# Side-chain requirements of a minibinder against YbeY

The site considered here, on endoribonuclease YbeY from Bdellovibrionota, mixes aromatic side chains with acidic ones. A binder must cover the rings without stranding the nearby charges away from water. All structures and binding outcomes below come from computational prediction, and none is measured experimentally.

Target sequence: MQSYHKNYLVLLQKQLLVMDQWIKKKINSPDMTMDISITLCGERKIRSLNTKYRQKKQITDVLSFPLEENPMTLLKKKALPFPILCLGDIFICKEVARKQAKAFKLSVAEEMIYLGVHGLLHLLGYDHEKNAHQAAVMFKEEEVITNKIF

Starting 64-residue minibinder: MPLPETSEEFYEAFRRAYERALAEGDRELAEFFRVMMEAAKRSPGKKVARLAERFAPQPLEELL

This is the structural model for those sequences.
Amino acid sequence: MQSYHKNYLVLLQKQLLVMDQWIKKKINSPDMTMDISITLCGERKIRSLNTKYRQKKQITDVLSFPLEENPMTLLKKKALPFPILCLGDIFICKEVARKQAKAFKLSVAEEMIYLGVHGLLHLLGYDHEKNAHQAAVMFKEEEVITNKIF
Amino acid sequence: MPLPETSEEFYEAFRRAYERALAEGDRELAEFFRVMMEAAKRSPGKKVARLAERFAPQPLEELL
Repeated sequence: MQSYHKNYLVLLQKQLLVMDQWIKKKINSPDMTMDISITLCGERKIRSLNTKYRQKKQITDVLSFPLEENPMTLLKKKALPFPILCLGDIFICKEVARKQAKAFKLSVAEEMIYLGVHGLLHLLGYDHEKNAHQAAVMFKEEEVITNKIF
Repeated sequence: MPLPETSEEFYEAFRRAYERALAEGDRELAEFFRVMMEAAKRSPGKKVARLAERFAPQPLEELL
């Protein structure tokens, strides 16, 4: 069954556009281009990534691998000589996304949108596990971004 | 009872959880539910449910 992959790929362009506009507004830098990779993968691949880079053996729904430790600082300083910043990679597990979509009575494409936005915020250094304040901040930002996609 | 489904049901559940957290002196959990109450005013229940599950420190069944 490949239909949910096609549905998400149709929405992915809009997701990337909305995320790019959101970042530009956050940093007040309309001329910067953000390069983000979103990859759909299987349970074996995401477990392998989680084991190798997080020392965890579980399958998870999304993993983010930032290329920059402090991307918001770099963006605010306009420290880059070229107007493209590669933020990093986001991996979404297709099987977990399908199970979670069913549990929440969402389409798989909608769930993949949520996971992609969550992954973006982690690439930018948001961390909801740090404390309740960070969780509240990250919740609000994810709400704002997804409101512009749905 | 079952988890909320509508934004109004979520608002009321979060408000009760907020008051319990305050009564227990858990200021961080109270702040989490205060933000959730505001989100329930802006977003449909389906979206509130999805986002709350992502960010809640424990399963919602245990908190609500």

The binder meets the target mainly through its second and third helices. Each mutant is compared with the parent sequence, meaning the best design so far. Swaps always refer to binder residues.

## The face along target Y114 and F139

M36E/K47E is predicted to impair binding severely. In the parent sequence, M36 in helix 2 rests on target F139, while K47 in helix 3 lies against target Y114 and hydrogen-bonds to T146 and N147. The mutant has no reliable placement, plausibly because carboxylates suit neither aromatic contact.

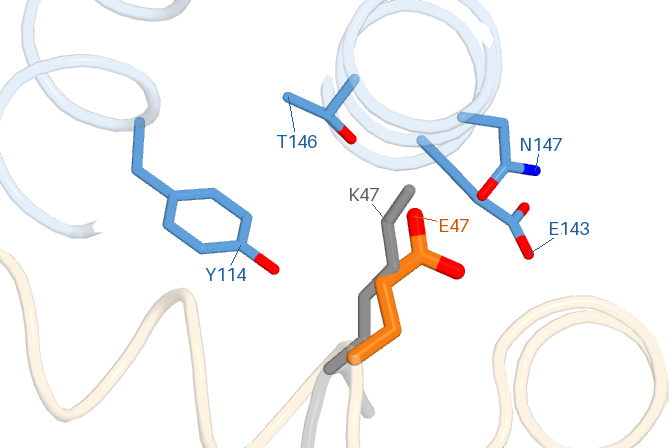
K47E, laid onto the parent's pose near target Y114, E143, T146 and N147, with the old side chain gray, the new one orange and target residues blue. The close-ups each come from a single predicted structure, whose polar contacts are dashed; the discussion ignores those that don't recur across predictions.

With L51Q/E53L, computed binding goes up. In helix 3, Q51 keeps leucine's contacts with target Y114 and F139, leaves E143 and gains a hydrogen bond to E142. L53 touches target F104 as glutamate did, but offers the ring a nonpolar partner. Either could outweigh the loss of K47's hydrogen bond to target T146. Both swaps enter the parent sequence.

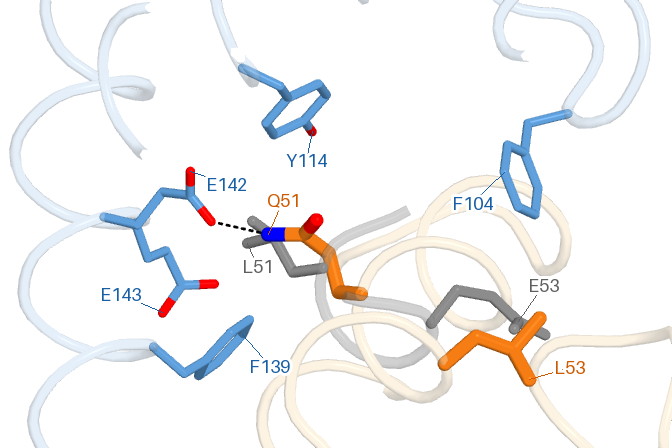
L51Q/E53L with target F104, Y114, F139, E142 and E143.

The A39R/R50L mutant is expected to be a much weaker binder, and cannot be positioned with confidence. Arginine may crowd target F139, which the small A39 touches. Leucine cannot reproduce R50's salt bridge to target E111, made while its long side chain lies along F104, L106 and Y114.

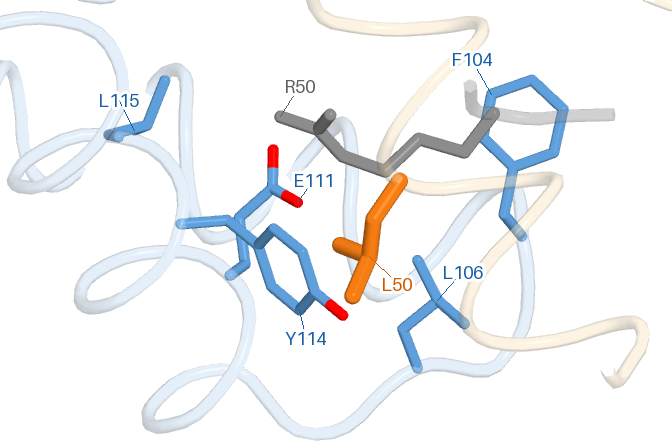
R50L with target F104, L106, E111 and Y114.

## The acidic residues around target E110

R42Y/K47E sends computed binding sharply down, leaving no dependable pose. Tyrosine gives up R42's salt bridge to target E143. K47 now only grazes target L106, E110 and Y114, but glutamate there would probably be repelled by E110.

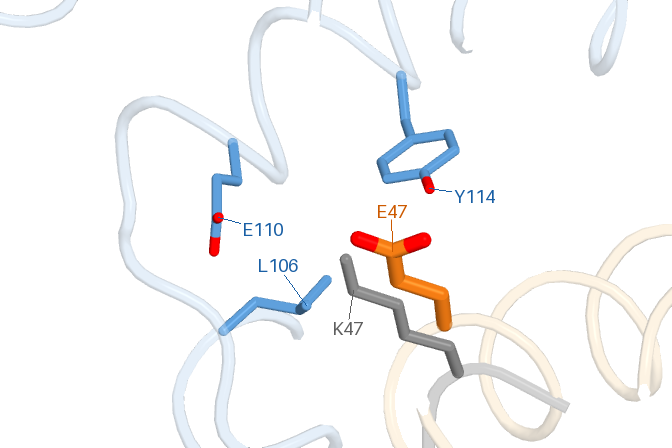
K47E with target L106, E110 and Y114.

K46R/K47R is predicted to improve binding greatly. Both lysines make only marginal contact, whereas R46 settles on target L106, and R47 forms a salt bridge with target E110 and packs against Y114 and F150. Charge is unchanged, so arginine's reach and flat guanidinium group are the likely advantage. The pair is carried forward.

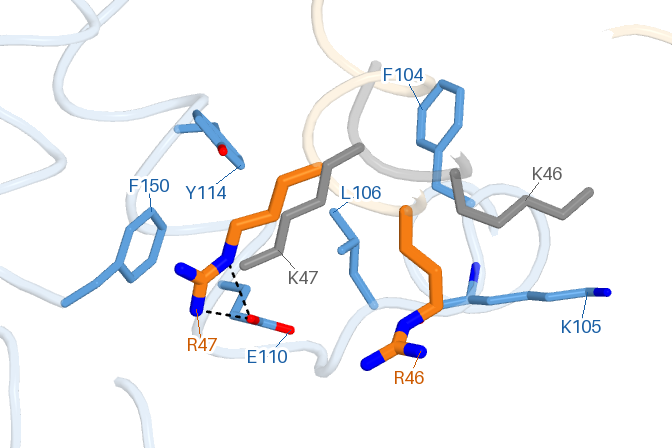
K46R/K47R with target F104, K105, L106, E110, Y114 and F150.

For R50H/R54H, computed binding falls steeply and no pose is trustworthy. In the parent sequence, R50 pairs with target E111, while R54 pairs with target D61 and hydrogen-bonds to H118. Histidine, shorter and mostly neutral, probably sustains neither salt bridge.

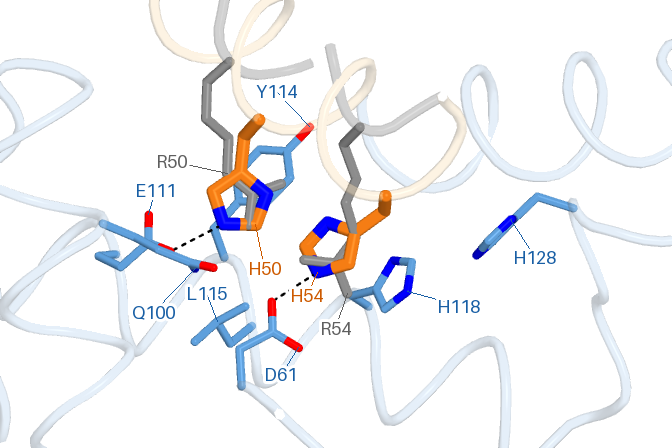
R50H/R54H with target D61, E111, Y114 and H118.

E28K/R47P is expected to be a far weaker binder, again without a credible pose. Lysine reverses the charge of a helix 2 residue that touches target H133. Proline removes R47's salt bridge to target E110 and may also distort helix 3.

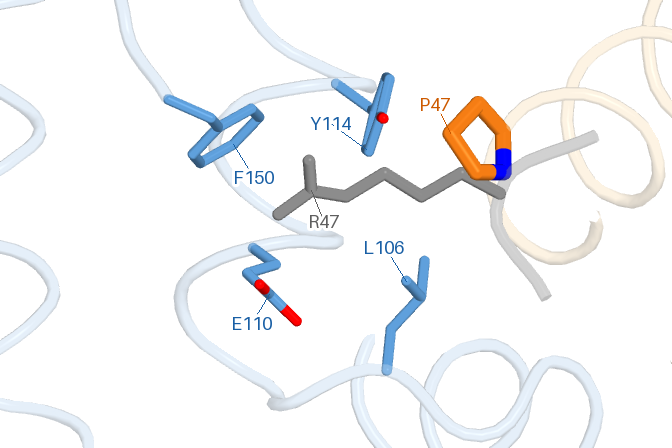
R47P with target L106, E110, Y114 and F150.

## The aromatic center and the adjoining helix 2

Y11F/Q51W is predicted to impair binding heavily. Position 11, in helix 1, makes no steady target contact with either residue. W51 packs on target Y114, F139 and E143 but lacks the hydrogen bond to E142. R47 also trades its salt bridge with target E110 for a hydrogen bond to Y114, suggesting that the bulky indole disturbs its neighbors.

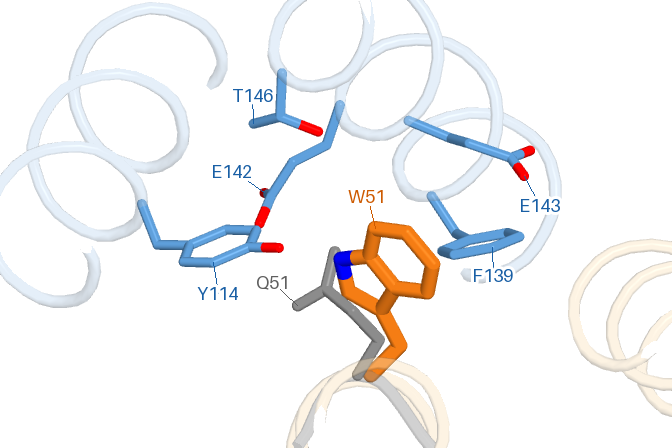
Q51W with target Y114, F139, E142 and E143.

Computed binding goes down with F32Y/L53E. F32 sits against target A135 and A136, whereas tyrosine only brushes them and A132. E53 still touches target F104 but returns a charge to that ring, and R42 loses its salt bridge to target E143. Either added polar group could be responsible.

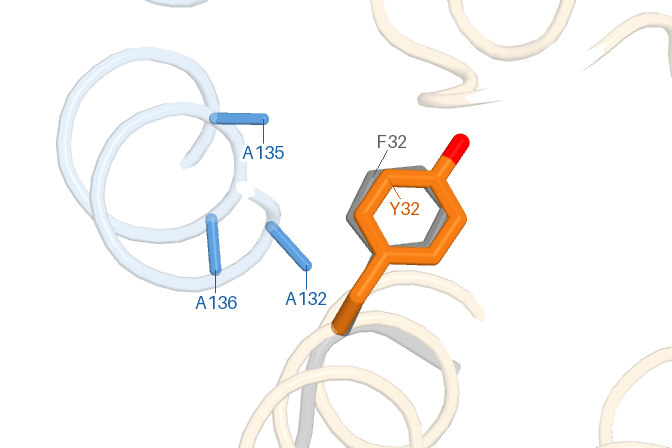
F32Y with target A132, A135 and A136.

The R46M/F55D mutant is expected to be a much weaker binder. Position 46 shifts from target L106 to F104. F55, in helix 3, spans target H128, A135, M138, F139 and E142. Aspartate hydrogen-bonds to target H118 and still touches F139, but covers far less and brings negative charge near E142, which loses its hydrogen bond with Q51.

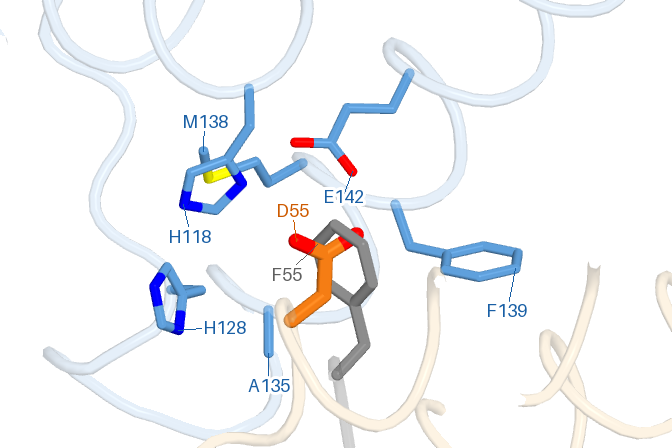
F55D with target H118, H128, A135, M138, F139 and E142.

A39I/Q58Y lowers computed binding substantially. Loop position 58 has no steady target contact before or after. I39 meets target E143 instead of F139, V35 also leaves F139, and F32 moves onto that ring from A135 and A136. The larger side chain at 39 appears to displace helix 2.

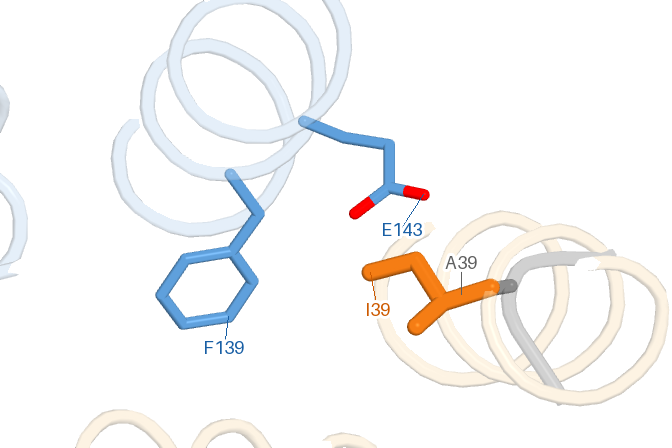
A39I with target F139 and E143.

R46T/F55E is predicted to impair binding severely, and its placement is unresolved. Threonine may be too short to reach target L106 as R46 does. Glutamate removes the ring at 55 and would put another acid near target E142.

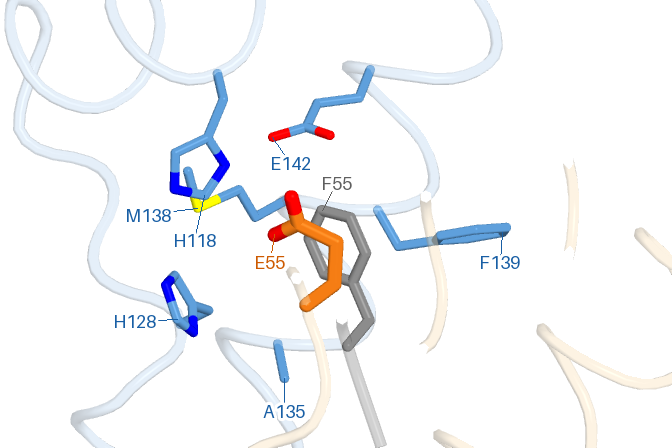
F55E with target H118, H128, M138, F139 and E142.

V35A/Q51S leaves computed binding about level, so the parent sequence stays. A35 retains valine's contacts with target F139 and K140. S51 keeps target F139 but loses Y114 and the hydrogen bond to E142. New contacts, including a hydrogen bond from binder E31 to target H133, may compensate. Evidently the bond to E142 is not indispensable in this combination.

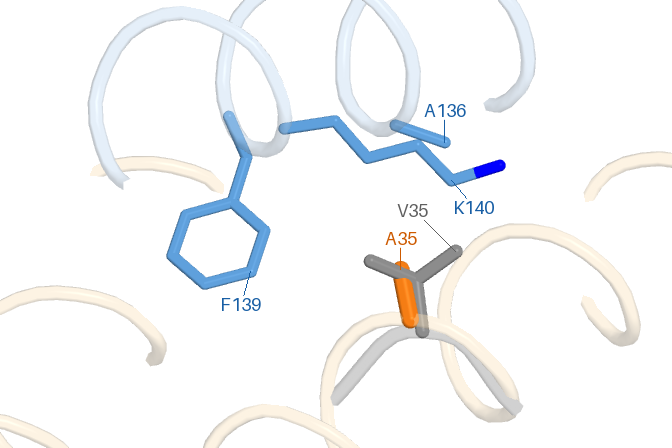
V35A with target A136, F139 and K140.

With E28W/F55E, computed binding drops steeply. W28 lies on target N131 and A132 rather than H133, and F32 loses target A135 and A136. E55 keeps packing only against target F139 and sits near the like charge of E142. Every mutant with an acid at 55 fares poorly, consistent with repulsion and lost packing, although each carries another swap.

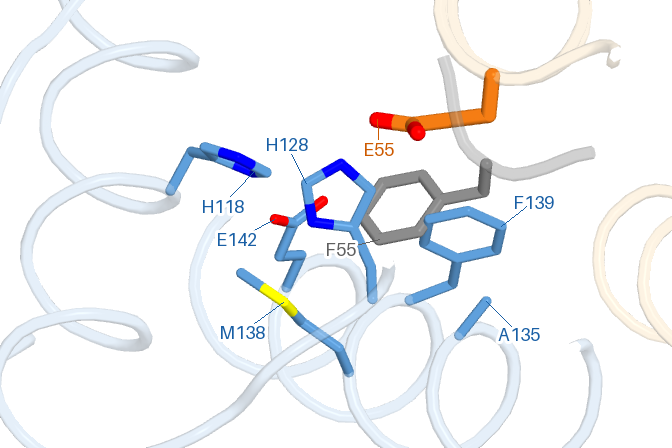
F55E with target H128, A135, M138, F139 and E142.

## The flanks at target F104 and A132

R50K/L53Y is expected to be a weaker binder. K50 preserves the salt bridge to target E111 and the packing on F104, L106 and Y114, and adds a hydrogen bond to Q100. Y53 touches target F104 just as leucine does. These contacts do not explain the decline.

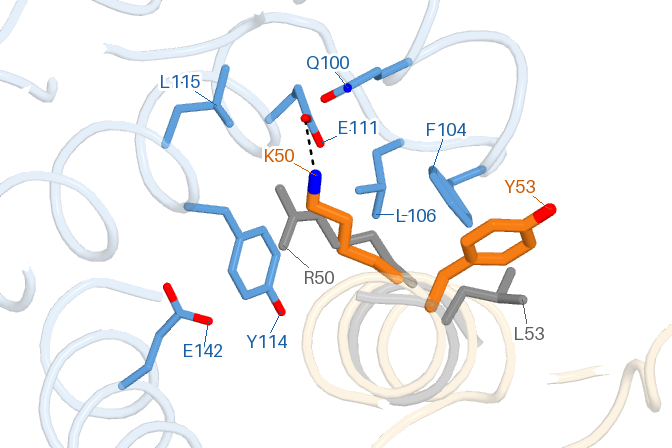
R50K/L53Y with target Q100, F104, L106, E111 and Y114.

E28G/V48I is predicted to improve binding. Where glutamate rests on target H133, glycine only skims A132 and H133, but neighboring L29 now packs on target A132. Removing the side chain may let helix 2 approach more closely. Position 48, in helix 3, has no steady target contact as either residue, so any contribution is presumably indirect. Both swaps are kept.

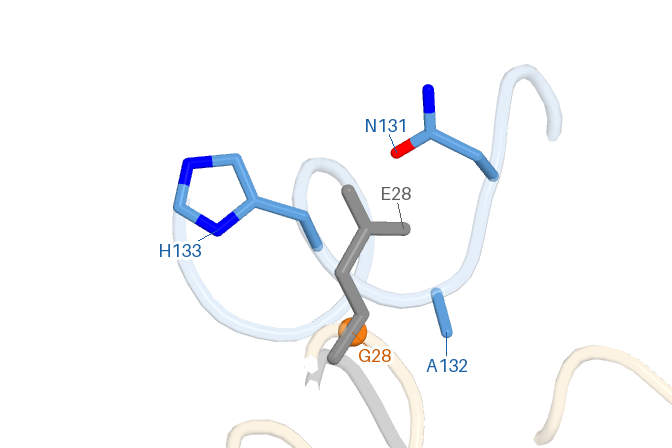
E28G with target N131, A132 and H133.

## What the site asks of a binder

The best design carries E28G/K46R/K47R/V48I/L51Q/E53L. It has a confidently modelled interface and is expected to be a much stronger binder than the starting design.

Final sequence: MPLPETSEEFYEAFRRAYERALAEGDRGLAEFFRVMMEAAKRSPGRRIARQALRFAPQPLEELL

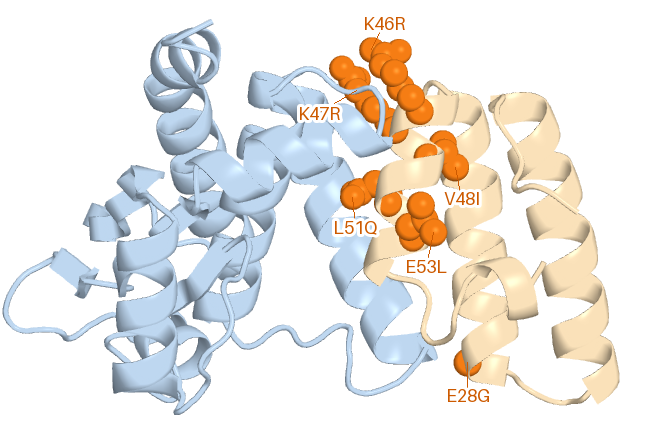
The final complex, with the target pale blue, the binder pale orange and side chains that differ from the start as orange spheres.

The predictions favor long, positively charged side chains facing the target's acids: binder R42 to E143, R46 and R47 to E110, R50 to E111 and R54 to D61. Arginine at 46, 47 and 50 also covers neighboring hydrophobic surface.

Between these charges, they favor phenylalanine at 55 over target M138 and F139, phenylalanine at 32 against A135 and A136, and leucine at 53 on F104. Binder V35, M36 and a small A39 gather around target F139. Position 51 suits glutamine, which reaches target E142, though serine is tolerated alongside V35A. Glycine is the preferred residue tried at 28.

The predictions argue against acids at 47 or 55, proline at 47, bulk at 39, tryptophan at 51 and neutral replacements for the salt-bridging arginines. Because the swaps come in pairs, these position-by-position preferences remain inferences.